Tuning an antibody Fv against the ubiquitin-like domain of a C. elegans eS31 fusion protein

This site asks a binder to cover exposed aromatic and aliphatic side chains on a β-sheet while accommodating the charged residues among them, which are costly to take out of water without a partner. The target is the ubiquitin-like domain of the Caenorhabditis elegans ubiquitin-like protein 1-ribosomal protein eS31 fusion protein. Nobody has measured binding here; all structures and outcomes come from a structure prediction model.

Target sequence: MVFVKTLHRTLFLEVAANEDVLSIKQKIEAAEGIPAEEQRLCYAGRQLEDSDCGIDSEATIYVNLELLGG

Starting Fv: VH: QVQLVQSGAEVKKPGASVKVSCKGSGYTFTNHDIHWVRQAPGQRLEWIGEIIPVFREALYNQKFKGRVTLTVDISASTAYMELSSLRSEDTAVYYCAREGDLGGGPFIWGQGTLVTVSS VL: DVVMTQSPLSLPVTPGEPASISCRSSQSLKASHDYNALNWYLQKPGQSPQLLIEGGSKRYSGVPDRFSGSGSGTDFTLKISRVEAEDVGVYYCMQILQAPLTFGQGTKVEIK

Predicted structure:
Amino acid sequence: MVFVKTLHRTLFLEVAANEDVLSIKQKIEAAEGIPAEEQRLCYAGRQLEDSDCGIDSEATIYVNLELLGG
Amino acid sequence: QVQLVQSGAEVKKPGASVKVSCKGSGYTFTNHDIHWVRQAPGQRLEWIGEIIPVFREALYNQKFKGRVTLTVDISASTAYMELSSLRSEDTAVYYCAREGDLGGGPFIWGQGTLVTVSS
Amino acid sequence: DVVMTQSPLSLPVTPGEPASISCRSSQSLKASHDYNALNWYLQKPGQSPQLLIEGGSKRYSGVPDRFSGSGSGTDFTLKISRVEAEDVGVYYCMQILQAPLTFGQGTKVEIK
Repeated sequence: MVFVKTLHRTLFLEVAANEDVLSIKQKIEAAEGIPAEEQRLCYAGRQLEDSDCGIDSEATIYVNLELLGG
Repeated sequence: QVQLVQSGAEVKKPGASVKVSCKGSGYTFTNHDIHWVRQAPGQRLEWIGEIIPVFREALYNQKFKGRVTLTVDISASTAYMELSSLRSEDTAVYYCAREGDLGGGPFIWGQGTLVTVSS
Repeated sequence: DVVMTQSPLSLPVTPGEPASISCRSSQSLKASHDYNALNWYLQKPGQSPQLLIEGGSKRYSGVPDRFSGSGSGTDFTLKISRVEAEDVGVYYCMQILQAPLTFGQGTKVEIK
């Protein structure tokens, strides 16, 4: 299970061991309606790539849908 | 090692504003949300909101929306809570709290800041 | 809003004896098969709250074994197997499932 922080709420997602980030994005899309290709996921200060896997249990992942100005 | 240090107690008159600071140390400031929680005398703990430093965006308890602003200064590793249009019922101890490393919700709490609103 | 209800609100105990605190939510806090979005805190006199139990049942590192959390869905229990003098204070449950995050009323544990 991981915590996913959006600008509206925290999602609690069931994730399998070795689940890749693309699969996580698809679960977020199913829960929030945010297209997976528009999601930018950050963990521990770095952006995750779709092929990344092995996210720690109870990790906090941040969803950024827009680039900040500046 | 992880520590949150808040600004000192404040005495304010009704209608004024107050801004409480919360300086984090011992961790990477942008990696964790900061929650704000208050406790009026004899009352339960009450969640005000949380700020997501990496986004500089906040989620508010609707009870306070319009009167509370949560901000951060990332370069100073400091979160701020500003409460405007103060009333006597806003007298409380205000806490900041960092989310846990593995888990949601408040984990490490600041020492608290007493805000007294009196005529 | 998710309403959190604790009982009892006051719990005088004899040192060495067990204590049990109930927390009930107005809706299910079950976030996954293994996770309930419920934390327990202790606020000792004159101190800030401190985390005891995460996710309904997981003791935070350094919390003594005499503290245990159980329950699922809407009904949760914090147990202290043998109360010590240092355990006095106000115990709060908190739901973290949805905003606004909400606390129970608190249960004041004191030595009688």

Numbering is sequential along each chain and follows no antibody scheme. In the starting model, the heavy chain covers target K5, L7 and Y62 and reaches the loops carrying A44 and E58, while the light chain lies over target M1, F3, F12 and E14. Each design is compared with the parent sequence, meaning the best one so far.

1. The first mutation is light-chain H33K in CDR-L1, where the histidine's backbone hydrogen bonds to target E14. The design ranks worse, and the parent sequence stays. The model cannot place this variant reliably, so there are no new contacts to interpret. Lysine near a glutamate looks attractive, but a backbone bond does not mean that the side chain can reach the same partner.

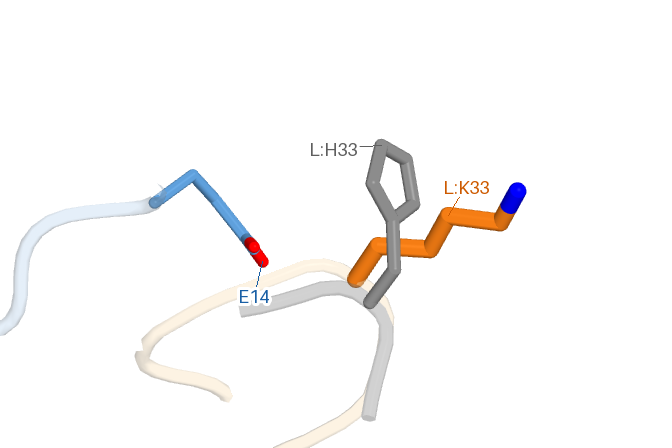
Light-chain H33K beside target E14, with the old side chain in gray, the new one in orange and target residues in blue. Only one of the repeated predictions is pictured each time, with dashes for its possible hydrogen bonds; some don't hold up in repeat predictions, and the text doesn't count them.

2. Heavy-chain D33Q comes with heavy-chain G103V. D33, in CDR-H1, forms a salt bridge with target K5 and both touches and hydrogen bonds to target Y62; G103, in CDR-H3, bonds backbone to backbone with target E58. The pair is predicted to be harmful and is dropped. No dependable pose emerges. Glutamine removes a charge and valine restricts the backbone, so either could be responsible.

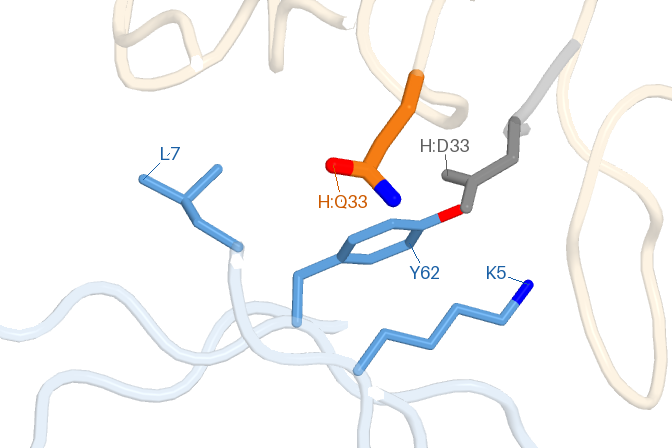
Heavy-chain D33Q with target K5, L7 and Y62.

3. Light-chain S32R replaces a CDR-L1 serine that rests against target E14 and hydrogen bonds to it. This ranks worse than the parent sequence. The docking is uncertain, but arginine may simply be too large for a spot where a short hydroxyl already reaches the glutamate.

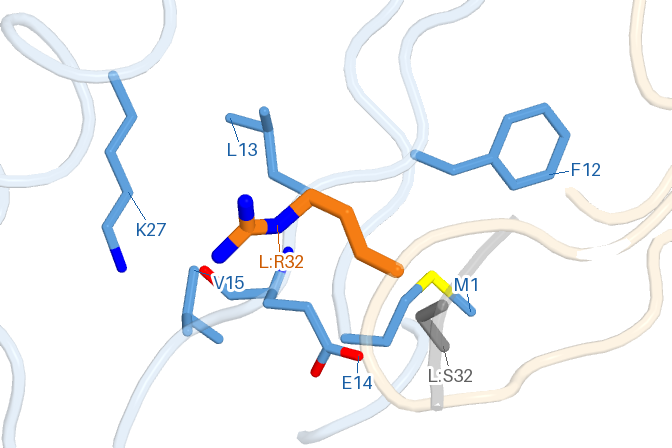
Light-chain S32R laid onto the parent pose, with target M1, F12, L13, E14, V15 and K27.

4. Next are heavy-chain N31I and E57A. N31, in CDR-H1, touches target A44, and E57, in CDR-H2, lies against target L7. The design ranks far better and becomes the parent sequence. I31 now touches target A44 and G45, A57 only grazes L7, and light-chain S32 gains contact with target M1. The gain could come from extra packing or from removing a carboxylate beside a leucine, and this design alone cannot separate them.

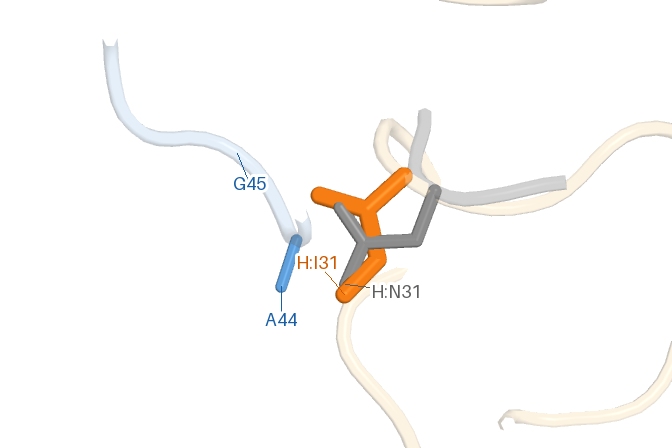
Heavy-chain N31I with target A44 and G45.

5. Heavy-chain I31N puts asparagine back where isoleucine touches target A44 and G45. It is predicted to be helpful and is carried forward. N31 touches only A44, so the wider contact was no advantage; perhaps a polar amide suits this loop better. The parent sequence now differs from the start only by heavy-chain E57A, which therefore earns the credit for the earlier gain, probably by sparing a charge from partial burial against target L7.

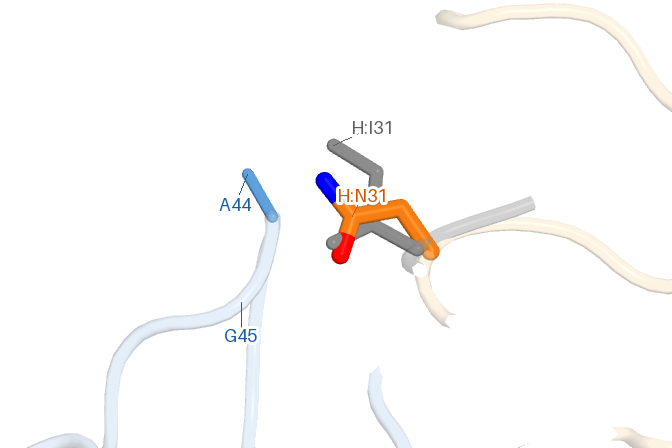
Heavy-chain I31N with target A44 and G45.

6. Light-chain H33D puts an acid at the position whose backbone bonds to target E14. The result ranks far worse, with no trustworthy pose. Repulsion from E14 is plausible, but lysine also loses here, so the sign of the charge cannot be the whole explanation. The loop may prefer histidine's shape or its largely neutral ring.

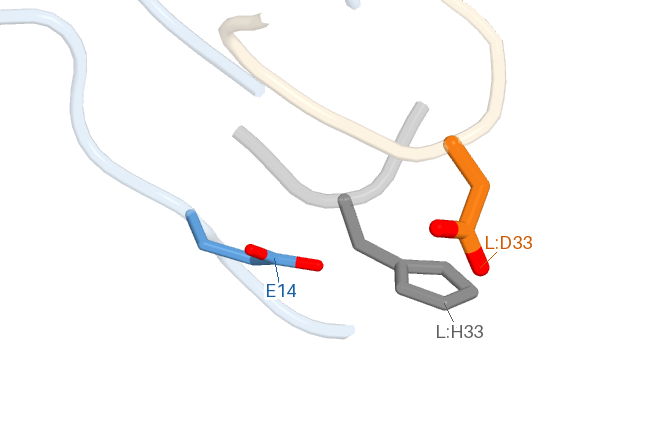
Light-chain H33D laid onto the parent pose, beside target E14.

7. Light-chain Y35F and K58R are made together. In the parent sequence, Y35 of CDR-L1 contacts target M1, F3, F12 and E58, and K58 of CDR-L2 forms a salt bridge with target E58. The combination is predicted to be very harmful, and the model settles on no clear complex. Both mutations look conservative, yet one removes a hydroxyl and the other reshapes a cation. Either could upset the fit around target E58.

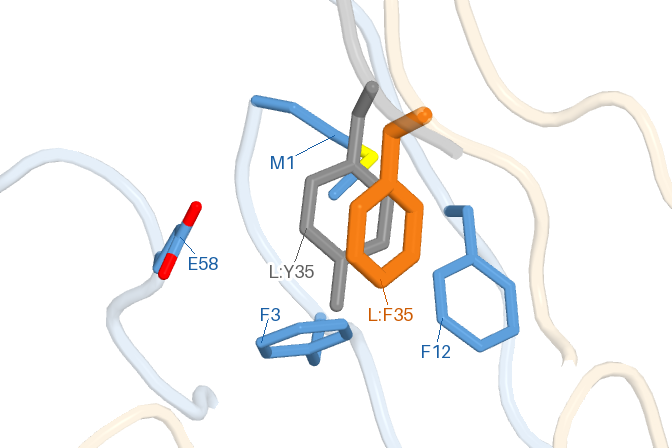
Light-chain Y35F with target M1, F3, F12 and E58.

8. Heavy-chain E50Y exchanges a CDR-H2 glutamate, salt-bridged to target K5, for an aromatic ring. It ranks far worse than the parent sequence. Without a reliable pose the reason is an inference: tyrosine cannot offset the lysine's charge, and its bulk may crowd the other acids around it.

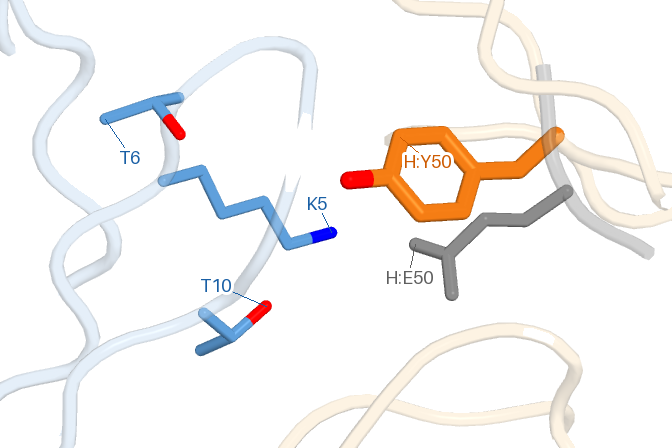
Heavy-chain E50Y with target K5, T6 and T10.

9. Heavy-chain G104S adds a small side chain to a CDR-H3 glycine that only brushes target F3. The mutation is predicted to be strongly harmful, leaving the binding mode unresolved. So faint a contact does not explain the loss. The loop may need backbone angles that favor glycine, or may have no room for a side chain.

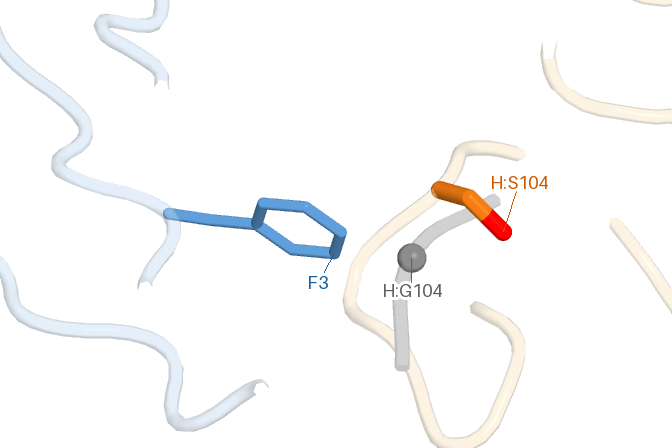
Heavy-chain G104S with target F3.

10. Heavy-chain N31D turns the amide touching target A44 into a carboxylate of nearly the same shape. This design ranks far worse. D31 has no consistent contact with the target, and heavy-chain L59 loses its contact with target H8. A charge here probably prefers water to the uncharged loop surface that both asparagine and isoleucine can touch.

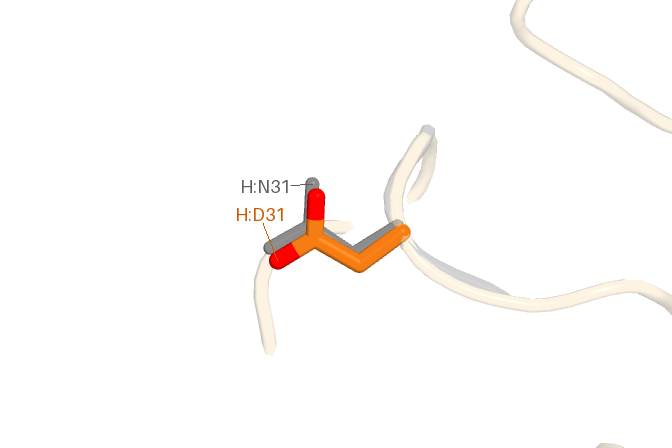
Heavy-chain N31D, with the parent binder laid onto the new pose and no target residue close enough to be drawn.

11. Heavy-chain L102K alters a CDR-H3 leucine that sits against target D56 and A59. It is predicted to be harmful. K102 still touches D56, but forms no salt bridge and loses A59. Although this target loop is acidic, lysine seems to give up nonpolar packing without gaining a charge pair in return.

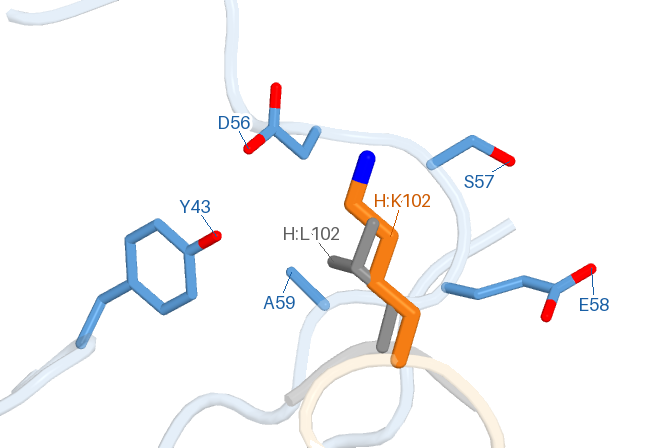
Heavy-chain L102K with target Y43, D56, S57, E58 and A59.

12. Light-chain H33K returns, now in a parent sequence carrying heavy-chain E57A, where the histidine's backbone still bonds to target E14. It ranks far worse. This time there is a pose to read, and K33 keeps the backbone bond without adding a salt bridge. The contacts therefore do not explain the drop, though it fits a preference for histidine itself.

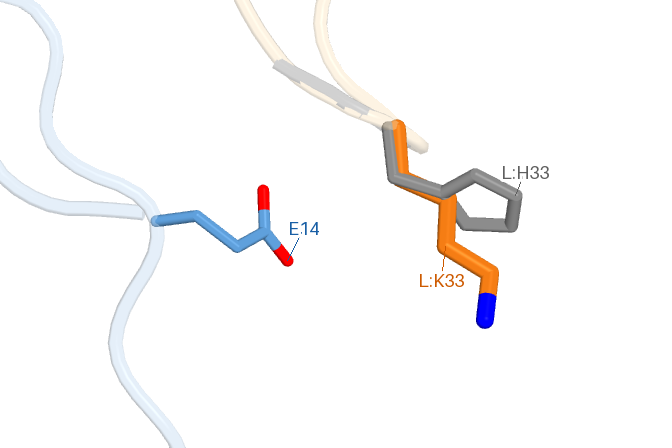
Light-chain H33K with target E14.

13. Light-chain S32K replaces the serine now nestled against target M1 and E14. The model predicts substantial harm and offers no convincing placement. Arginine and lysine have both lost here, which suggests that limited space outweighs any attraction to E14.

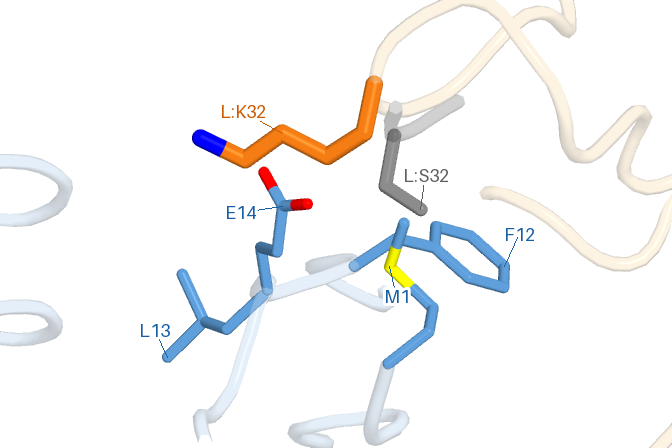
Light-chain S32K with target M1, F12, L13 and E14.

14. Heavy-chain V54F enlarges a CDR-H2 valine that touches target Y62. The design ranks better and becomes the parent sequence. F54 keeps Y62 and extends to target C42 and N64. Elsewhere, heavy-chain N31 gains a hydrogen bond to the backbone of target G45, and heavy-chain L102 touches target E58. The ring probably covers a stretch of sheet that valine is too short to reach.

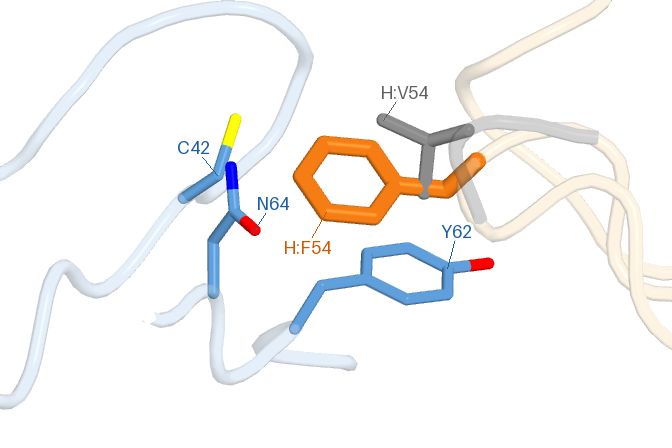
Heavy-chain V54F with target C42, Y62 and N64.

15. Heavy-chain F55M is paired with light-chain A31V. F55, in CDR-H2, spans target K5, T6, L7, Y62 and V63, while A31, in CDR-L1, meets target F12. Together they are predicted to be very harmful, and the pose is too doubtful to inspect. Flexible methionine may be a poor substitute for a flat ring, or valine may crowd F12; their effects cannot be separated.

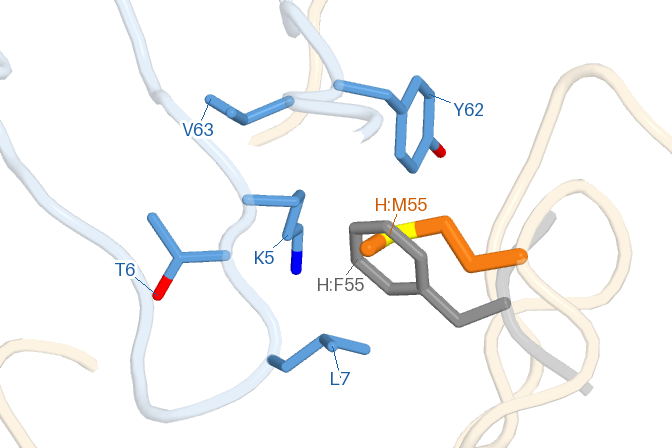
Heavy-chain F55M with target K5, T6, L7, Y62 and V63.

16. Heavy-chain D33R reverses the charge of the aspartate that pairs with target K5 and hydrogen bonds to target Y62. It ranks far worse, and the parent sequence stands. No credible complex is predicted. A long cation would probably repel K5, and both designs that remove this aspartate lose, consistent with a need for the acid.

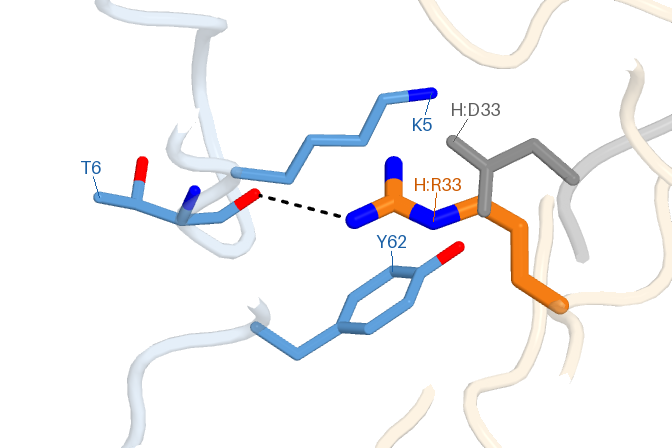
Heavy-chain D33R with target K5, T6 and Y62.

The best overall is design 14, which carries heavy-chain V54F and E57A. It ranks far better than the start, and its interface is predicted with confidence.

Final Fv: VH: QVQLVQSGAEVKKPGASVKVSCKGSGYTFTNHDIHWVRQAPGQRLEWIGEIIPFFRAALYNQKFKGRVTLTVDISASTAYMELSSLRSEDTAVYYCAREGDLGGGPFIWGQGTLVTVSS VL: DVVMTQSPLSLPVTPGEPASISCRSSQSLKASHDYNALNWYLQKPGQSPQLLIEGGSKRYSGVPDRFSGSGSGTDFTLKISRVEAEDVGVYYCMQILQAPLTFGQGTKVEIK

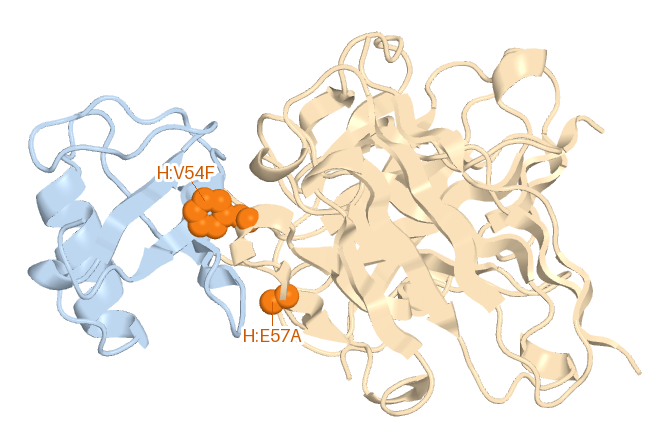
The whole final complex, with the target in pale blue, the binder in pale orange and the side chains that differ from the start as orange spheres.

The predictions favor a binder that surrounds target K5 with acids and covers the neighboring sheet with nonpolar side chains. Heavy-chain D33, E50 and E99 supply the acids, although E99 is never varied. Heavy-chain I52, F54 and F55 gather around target Y62, with phenylalanine preferred to valine at 54. Beside target L7, heavy-chain position 57 does better as alanine than as glutamate. Against the target's loops, the model favors a neutral amide at heavy-chain 31, leucine at 102 and glycine at 104, with G103 providing a backbone hydrogen bond.

On the other side, light-chain A31, Y35, A37 and L97 enclose target F12, a small S32 and the backbone of H33 meet target E14, and light-chain K58 pairs with target E58. Support for keeping light-chain A31, Y35 and K58, or heavy-chain F55 and G103, comes only from their contacts and from paired mutations.

The predictions disfavor removing the acids around target K5, putting long cations at light-chain 32, and replacing light-chain H33 with either charge. Above all, they discourage adding a charge merely because an opposite one is nearby: every lysine or arginine introduced beside target E14 or D56 ranks worse.